What can a binder do with a proline that sits in a surface loop, just past the end of a helix? It is rigid, it offers no backbone N–H for a hydrogen bond, and its flat, greasy face suits an aromatic ring. The target here is the CRISPR-associated endoribonuclease Cas2 from Bacteria, and the binder is a nanobody, a single antibody domain that reaches out with three loops, CDR1 to CDR3.

Target sequence: MHVVIAFDVSDNRARYRVVRVLKGYARRVQKSVFEAVDLDRASYLRMRSLVEVHIDPSTDSVRYYRLCGSCVERVEHYGVGPGVLDGPEICEVV
Starting nanobody: QVQLVESGGGLVQAGGSLRLSCAASGFTFGTNAMYWYRQAPGKEREWVAAIGIFTDITEYADSVKGRFTISRDNAKNTVYLQMNSLKPEDTAVYYCYVYDDEEYWGQGTQVTVSA

Residues are numbered sequentially along each chain as shown. The proline is the target's Pro57, in the loop Ile55-Asp56-Pro57-Ser58. Before it runs a helix carrying Leu45, Arg46, Ser49, Leu50, Glu52 and Val53, and beside it a second helix offers Arg13 and Arg17. In the starting model, the binder's Tyr35 and Tyr97 rest against Pro57, its CDR2 loop lies along the first helix, and its Glu59 and Asp62 form salt bridges with Arg17 and Arg13. Structures and outcomes alike are computed: whether a mutation helps or harms binding is a prediction that no experiment has checked.

Problem: The first baseline is the starting design. In CDR2, Ile53 lies against the target's Leu45 and its backbone hydrogen-bonds to Ser49, while Phe54 covers Leu45, Arg46 and Ser49. What follows from Ile53→Asn + Phe54→Trp?

Solution: The predicted effect is strongly negative, and the baseline stays. The model no longer settles on a reliable placement, so there are no new contacts to read. Asn is polar where Ile met greasy Leu45, which may contribute, but the two mutations cannot be separated.

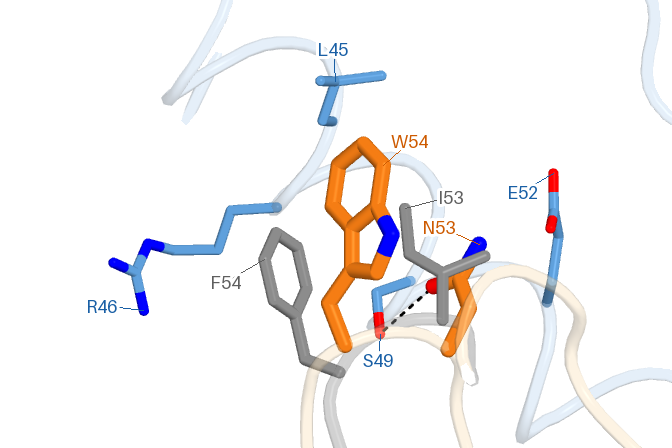
Ile53→Asn and Phe54→Trp beside the target's Leu45, Arg46, Ser49 and Glu52, with the old side chains gray, the new ones orange and the target blue. Each close-up shows one of several predicted models, with close polar atoms joined by dashes; only those that persist from model to model count as bonds in the text.

Problem: Now take Tyr35→Phe + Ala50→Gly + Tyr97→Gly + Glu103→Phe. Tyr35 in CDR1 hydrogen-bonds through its side chain to the backbone of Glu52 and rests on Pro57. Ala50 in CDR2 meets Val53. Tyr97 in CDR3 also lies on Pro57, and Glu103 grazes Ser58. Can the site accept all four?

Solution: Together they are predicted to impair binding severely, so the baseline is unchanged. The binding pose becomes uncertain. Phe cannot make Tyr35's side-chain hydrogen bond and Gly has no ring to offer Pro57, a plausible combined cost, though no single mutation can be blamed.

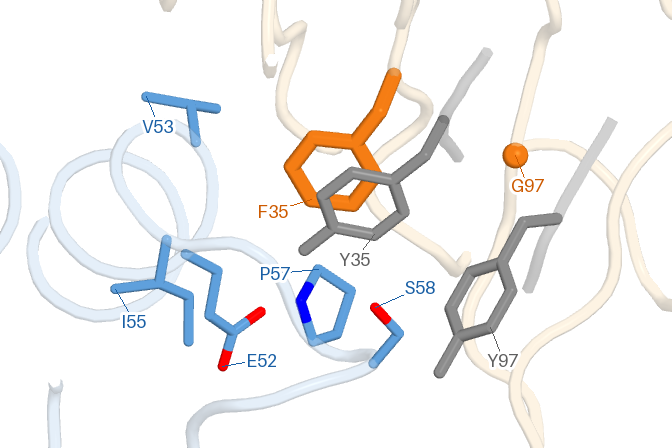
Tyr35→Phe and Tyr97→Gly near the target's Glu52, Val53, Ile55, Pro57 and Ser58.

Problem: Back in CDR2, Ile57 sits among Ser49, Leu50 and Val53, and Ile53 keeps its place by Leu45 and Ser49. Consider Ile53→Thr + Ile57→Gln. How does the helix respond to two more polar side chains?

Solution: A large negative effect is predicted, and the baseline holds. Again the model cannot place the binder with confidence. Polar groups facing Leu45, Leu50 and Val53 probably fit less well than Ile did, but the pair was only seen together.

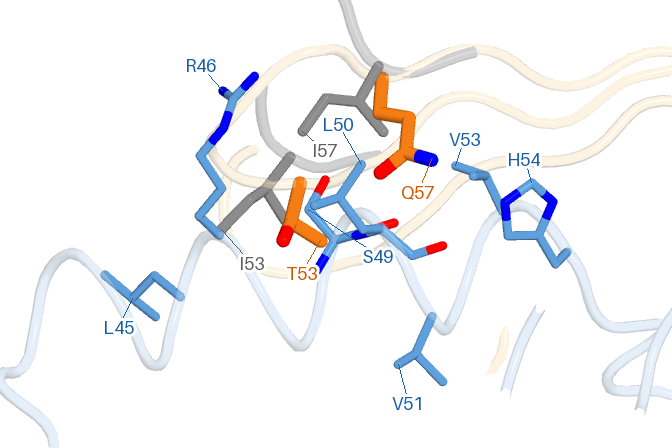
Ile53→Thr and Ile57→Gln laid onto the earlier design's pose, near the target's Leu45, Arg46, Ser49, Leu50, Val51, Val53 and His54.

Problem: Suppose greasy residues are exchanged for greasy ones: Tyr35→Gly + Ile51→Leu + Ile53→Val + Ile57→Leu. Ile51 only brushes Val53, while the other three hold the contacts already described. Does keeping the CDR2 changes hydrophobic make the set acceptable?

Solution: It does not in the prediction, which is again strongly negative, and the baseline remains. No dependable pose emerges. Tyr35→Gly strips away a whole aromatic side chain at Glu52 and Pro57, a likely contributor, yet this round cannot tell how the three subtler swaps fare alone.

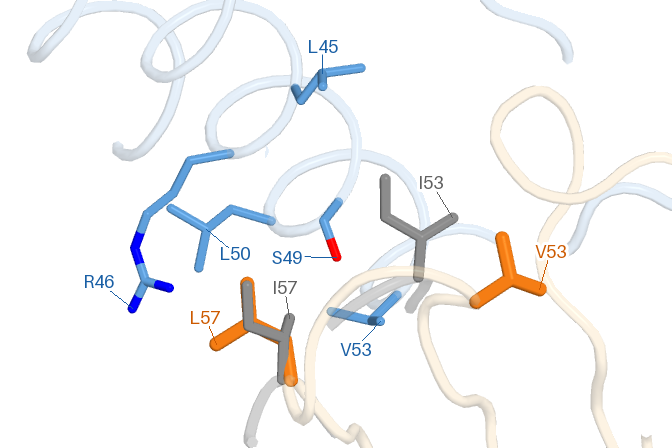
Ile53→Val and Ile57→Leu laid onto the earlier design's pose, near the target's Leu45, Arg46, Ser49, Leu50 and Val53.

Problem: Here is a single mutation, Glu103→Asp. Glu103, in CDR3, makes only slight contact with the target's Ser58. Asp has the same charge on a shorter side chain. Would you expect much to change?

Solution: Much does: binding is predicted to be heavily impaired, and the baseline stays where it was. The pose is lost from confident view. The shorter reach may matter, but so slight a contact does not explain so large a drop.

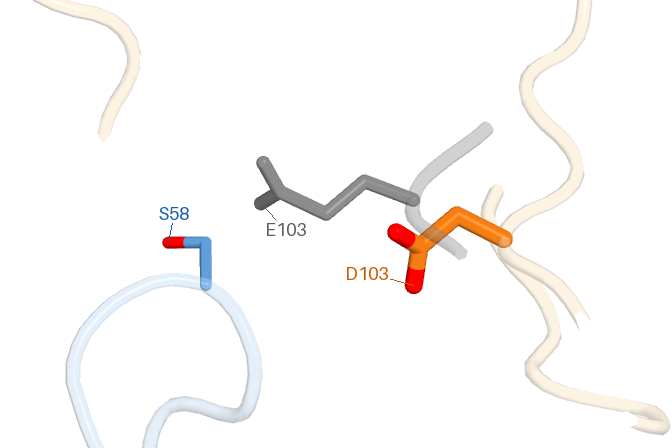
Glu103→Asp near the target's Ser58.

Problem: What about residues that do not touch the target at all? Gly30 in CDR1 and Glu102 in CDR3 have no lasting contact with it. The round is Gly30→Ser + Glu102→Gly.

Solution: The predicted effect is positive, and this design becomes the new baseline. Ser30 and Gly102 still touch nothing on the target. Elsewhere, the binder's Glu59 gains a hydrogen bond to His54. The contacts do not show how either mutation brings this about, and the two share the credit.

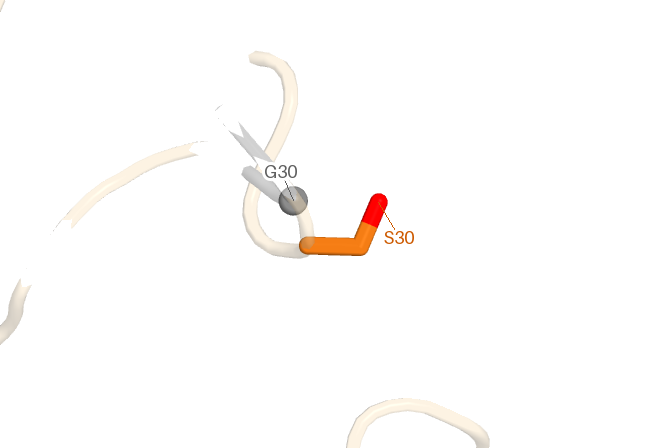
Gly30→Ser, with no target residue close enough to be drawn.

Problem: Gly52 in CDR2 lightly meets Ser49 and Val53. Gly has no side chain, and Tyr has one of the largest. What does Gly52→Tyr do?

Solution: It is predicted to impair binding by a wide margin, leaving the baseline in place. The new ring has no trustworthy position in the model. The likeliest reason is size, since the backbone here already runs close to the helix.

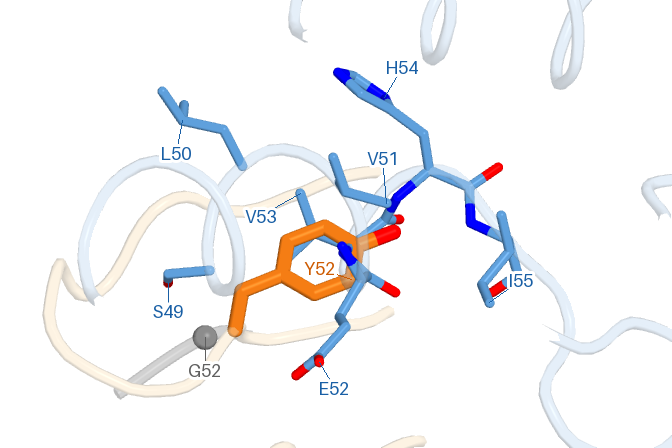
Gly52→Tyr laid onto the earlier design's pose, near the target's Ser49, Leu50, Val51, Glu52, Val53, His54 and Ile55.

Problem: A gentler increase in size comes with Ala50→Val. Ala50 rests on the target's Val53, and Val would add two carbons to a contact that is already hydrophobic. More grease, more grip?

Solution: Not according to the model: the predicted effect is strongly negative and the baseline is kept. No confident placement survives. Even this modest extra bulk may be too much against Val53.

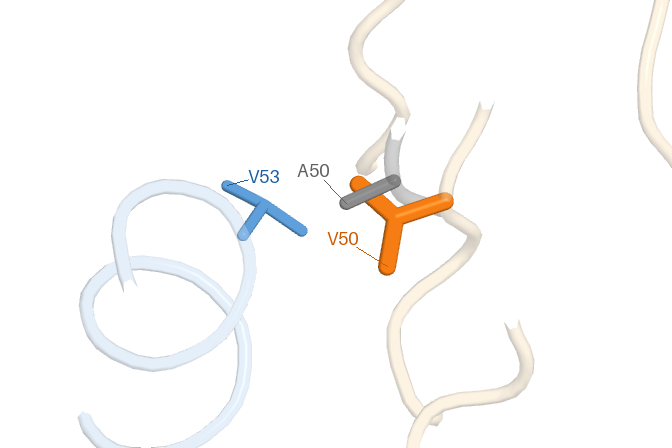
Ala50→Val near the target's Val53.

Problem: Return to the CDR2 pair that lines the helix. Phe54 covers Leu45, Arg46 and Ser49, and Ile57 now reaches Arg46 as well as Ser49, Leu50 and Val53. The round is Phe54→Ile + Ile57→Leu.

Solution: Predicted binding falls sharply, and the baseline does not move. The interface can no longer be modelled reliably. Ile lacks the flat aromatic face that Phe54 lays over the helix, a reasonable suspect, but Leu57 came along with it.

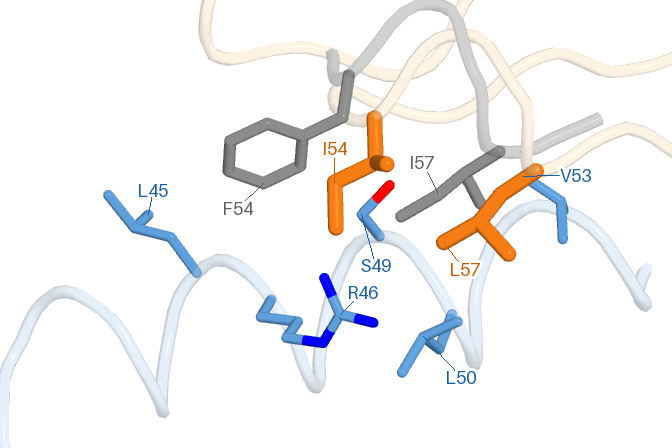
Phe54→Ile and Ile57→Leu near the target's Leu45, Arg46, Ser49, Leu50 and Val53.

Problem: Next comes Ser30→Gly + Phe54→Tyr + Gly102→Glu + Glu103→Gln. The first and third restore starting residues that lack target contacts. Phe54 still spans Leu45, Arg46 and Ser49, and Glu103 grazes Ser58. Where does the balance fall?

Solution: The predicted effect is negative, though less drastic than in many rounds, and the baseline stays. This time the pose is readable. Tyr54 keeps Leu45 but loses Arg46 and Ser49; Gln103 lightly meets Pro57 and Ser58. Ile53 gains contacts with Arg48 and Ser49, while Ile57 loses Ser49 and Glu59 loses its bond to His54. Tyr's added hydroxyl may suit the greasy patch less well, but four mutations share the result.

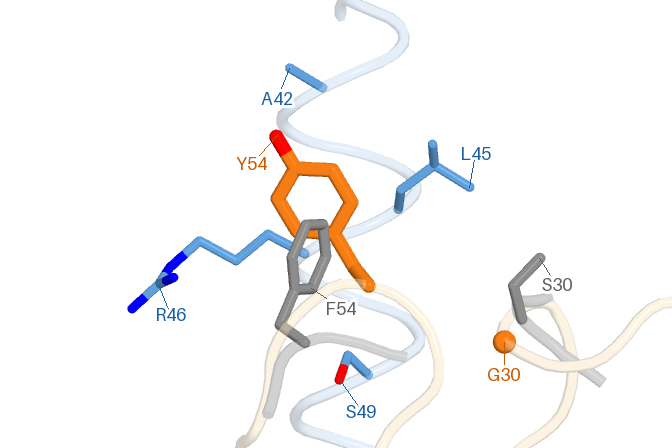
Phe54→Tyr and Ser30→Gly, with the old binder laid onto the new pose, near the target's Ala42, Leu45, Arg46 and Ser49.

Problem: Tyr35 has so far changed only in company. Now it changes alone, Tyr35→His, giving up its place on Pro57 and its side-chain hydrogen bond to the backbone of Glu52 for a smaller, polar aromatic ring. Is that ring enough?

Solution: Apparently not: the mutation is predicted to impair binding greatly, and the baseline stands. The pose is no longer dependable. His is aromatic and can hydrogen-bond, but it is smaller than Tyr and may not serve both contacts at once.

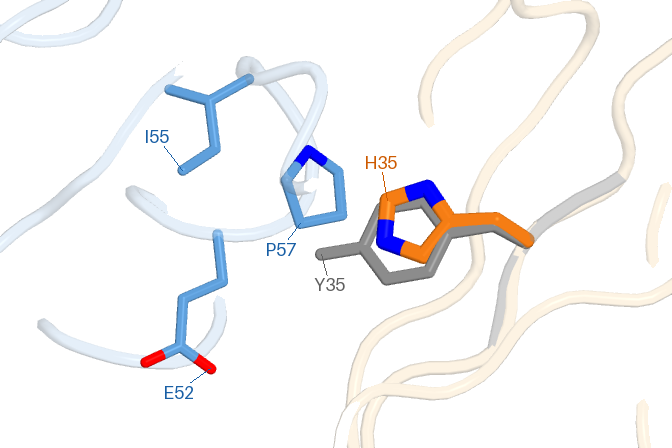
Tyr35→His laid onto the earlier design's pose, near the target's Glu52, Ile55 and Pro57.

Problem: Consider Tyr35→Ile + Ile51→Arg + Tyr97→Arg + Glu103→Asp. Tyr35 holds Glu52 and Pro57, Ile51 brushes Val53, Tyr97 lies on Pro57 and Ser58, and Glu103 grazes Ser58. Can two positive charges make up for two lost tyrosines?

Solution: The computed answer is a strongly negative effect, with no change of baseline. The model finds no secure arrangement. Losing both rings that meet Pro57 is a likely part of it, although Glu103→Asp had already fared badly alone.

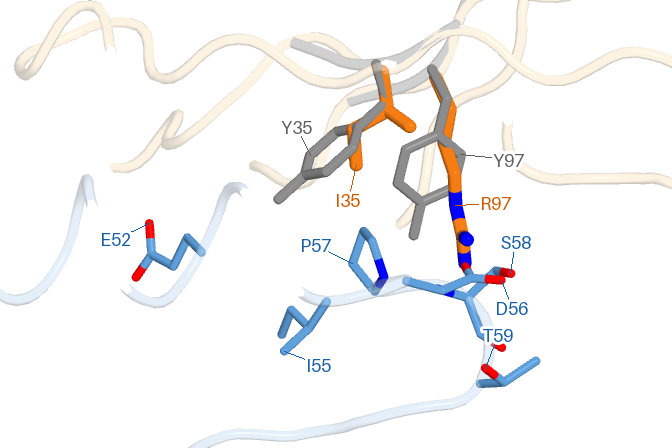
Tyr35→Ile and Tyr97→Arg laid onto the earlier design's pose, near the target's Glu52, Ile55, Asp56, Pro57, Ser58 and Thr59.

Problem: Glu103→Gln appeared earlier among four mutations. Here it stands alone. Glu103 makes only a faint contact with Ser58; Gln is about as long but carries no charge. What does the isolated swap show?

Solution: It is predicted to improve binding, and the design becomes the baseline. Gln103 now makes a fuller contact with Ser58, and the binder's Trp105 joins it there. A neutral side chain that keeps Glu's length may simply suit Ser58 better. This also implies that the earlier four-mutation loss came from something other than Gln103 by itself.

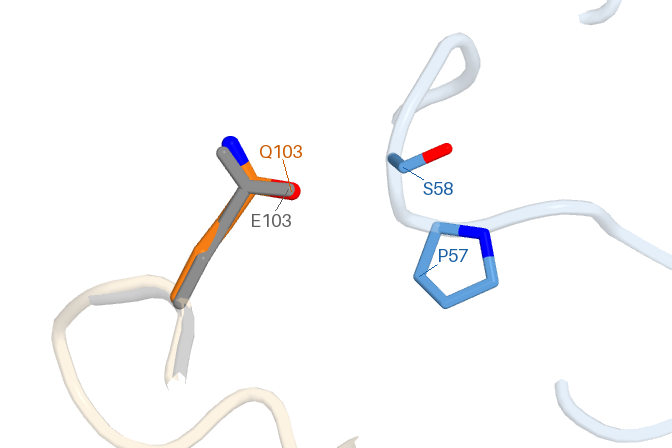
Glu103→Gln near the target's Pro57 and Ser58.

Problem: The binder has an Asp56 of its own, in CDR2, which lightly meets the target's Arg46. Its neighbor Ile57 touches Arg46, Ser49, Leu50 and Val53. What becomes of Asp56→Thr + Ile57→Lys?

Solution: Predicted binding suffers badly, and the baseline is retained. No reliable pose remains. Both mutations make the binder more positive beside a positive arginine, which probably hurts, but the share of each is unknown.

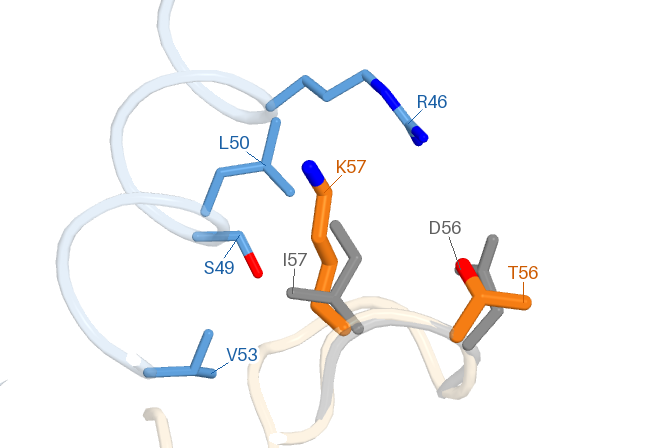
The binder's Asp56→Thr and Ile57→Lys laid onto the earlier design's pose, near the target's Arg46, Ser49, Leu50 and Val53.

Problem: Ala50 meets Val53, and Val was one replacement for it. Ala50→Ser is much closer in size and brings a hydroxyl. Could a small polar group find a partner here?

Solution: It finds one, yet the predicted effect is strongly negative and the baseline persists. Ser50 still touches Val53 and its side chain hydrogen-bonds to that residue's backbone. Meanwhile Glu59 loses its bond to His54 and Trp105 its contact with Ser58. Those losses fit the direction, but hardly account for the size of the drop.

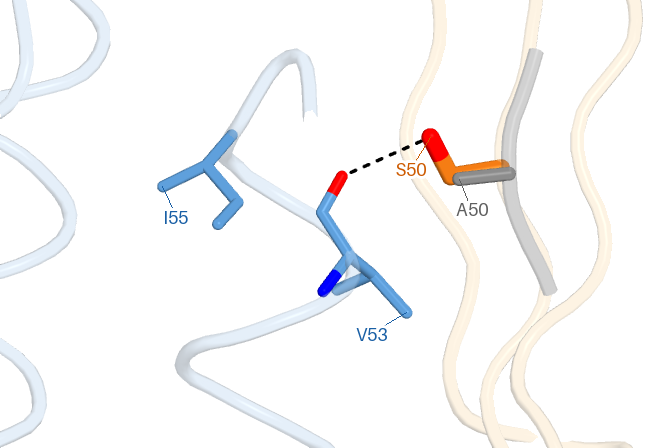
Ala50→Ser near the target's Val53 and Ile55.

Problem: Four mutations arrive together: Thr28→Ser + Ala33→Thr + Gly52→Ala + Thr55→Pro. Thr28 and Thr55 have no steady target contact, Ala33 in CDR1 just reaches Glu52, and Gly52 lightly meets Ser49 and Val53. What is their joint effect?

Solution: They are predicted to improve binding, and the baseline moves to this design. Thr33 now hydrogen-bonds to Glu52, Ala52 sits against Ser49, and Trp47's side chain gains a hydrogen bond to the backbone of Ile55. There are losses too: Ile53's backbone bond to Ser49 and Glu59's bond to His54. Lys65 also moves away from like-charged Arg13. A hydroxyl beside acidic Glu52 is sensible chemistry, but the gain belongs to the group.

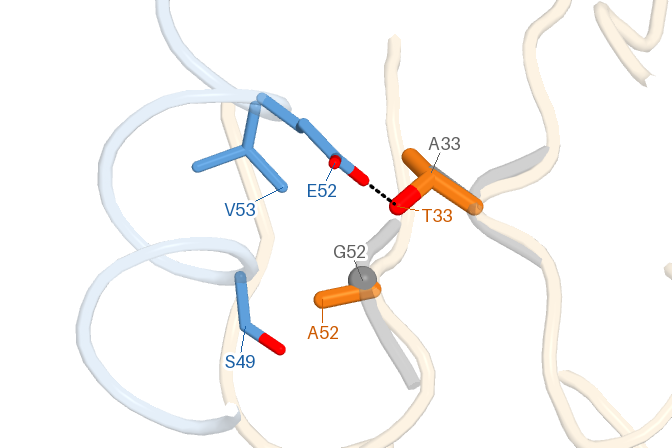
Ala33→Thr and Gly52→Ala near the target's Ser49, Glu52 and Val53.

Problem: With this new baseline, try Tyr35→Ile + Phe54→Tyr. Tyr35 still serves Glu52's backbone and Pro57, and Phe54 still covers Leu45, Arg46 and Ser49. Does the improved background absorb the change?

Solution: The prediction says no, by a large margin, and the baseline stays. The pose is again unreliable. Ile can neither hydrogen-bond through its side chain nor offer Pro57 a ring, which likely weighs heavily, although Tyr54 may add to the cost.

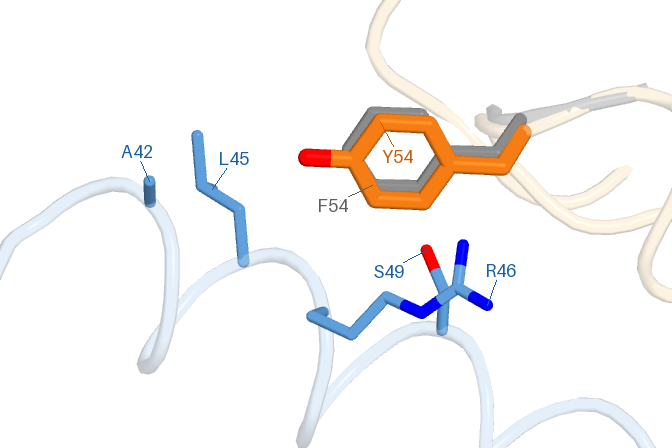
Phe54→Tyr near the target's Ala42, Leu45, Arg46 and Ser49.

Problem: Ile51 only grazes Val53, and its earlier replacements came in groups. Ile51→Phe tests it alone. Might a bigger hydrophobic side chain turn a glancing touch into a real one?

Solution: The predicted effect is strongly negative, so the baseline is untouched. Phe51 has no steady contact with the target at all. Trp47 loses its hydrogen bond to Ile55's backbone, and Glu59 its salt bridge with Arg17. The larger ring may disturb its surroundings, at the expense of better contacts nearby.

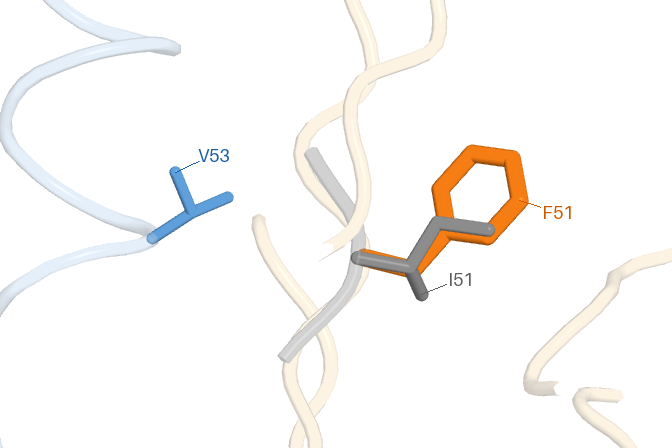
Ile51→Phe near the target's Val53.

Problem: Ala50 comes up once more, as Ala50→Met. It still rests on Val53, and Met is long, flexible and hydrophobic. Does flexibility let a larger side chain fit?

Solution: It is predicted to impair binding severely, and the baseline remains. Met50 has no confidently modelled place. As with Val, added bulk at this close contact is the simplest suspicion.

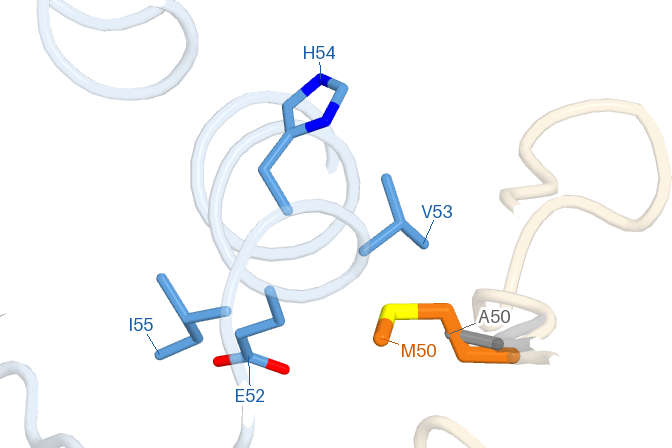
Ala50→Met near the target's Glu52, Val53, His54 and Ile55.

The overall best is therefore the design that joined Thr28→Ser, Ala33→Thr, Gly52→Ala and Thr55→Pro to the earlier Gly30→Ser, Glu102→Gly and Glu103→Gln. It is predicted to bind far better than the starting nanobody, with a confidently modelled interface.

Final nanobody: QVQLVESGGGLVQAGGSLRLSCAASGFSFSTNTMYWYRQAPGKEREWVAAIAIFPDITEYADSVKGRFTISRDNAKNTVYLQMNSLKPEDTAVYYCYVYDDGQYWGQGTQVTVSA

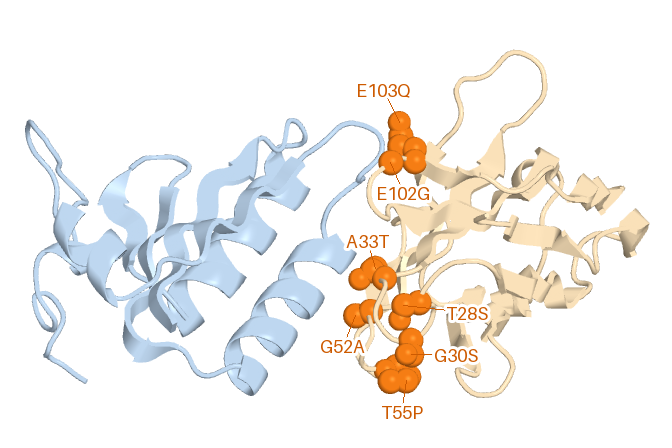
The whole final complex, with the target pale blue, the binder pale orange and the side chains that differ from the start shown as orange spheres.

So what does this target want from a binder? At Pro57 and the backbone of Glu52, the predictions favor Tyr35, which supplies a ring and a hydrogen bond together; His failed alone, and Phe, Gly and Ile failed in company. Tyr97 also lies on Pro57, though its replacements were never isolated. Against Val53 they favor Ala50 exactly: Val, Ser and Met each failed alone, so even a new hydrogen bond is no guarantee.

Along the helix, they favor keeping Phe54 over Leu45, Arg46 and Ser49, and Ile at 53 and 57, with the caution that every change there came with others. Ile51 is best left alone, since Phe failed by itself. Position 52 should stay small: Tyr failed, while Ala belonged to a successful group. Near Ser58, a neutral side chain of Glu's length is favored, as Gln103 helped alone and the shorter Asp did not.

Charge deserves respect. Acidic Glu59 and Asp62 answer Arg17 and Arg13 in the final model, and although neither was mutated, it makes sense to keep them. Lys65 remains close to Arg17, an untested blemish. Thr33 beside Glu52 looks promising but unproven on its own. Above all, the predictions advise against adding bulk at Ala50, Ile51 or Gly52, and against assuming that a residue with little contact is free to change.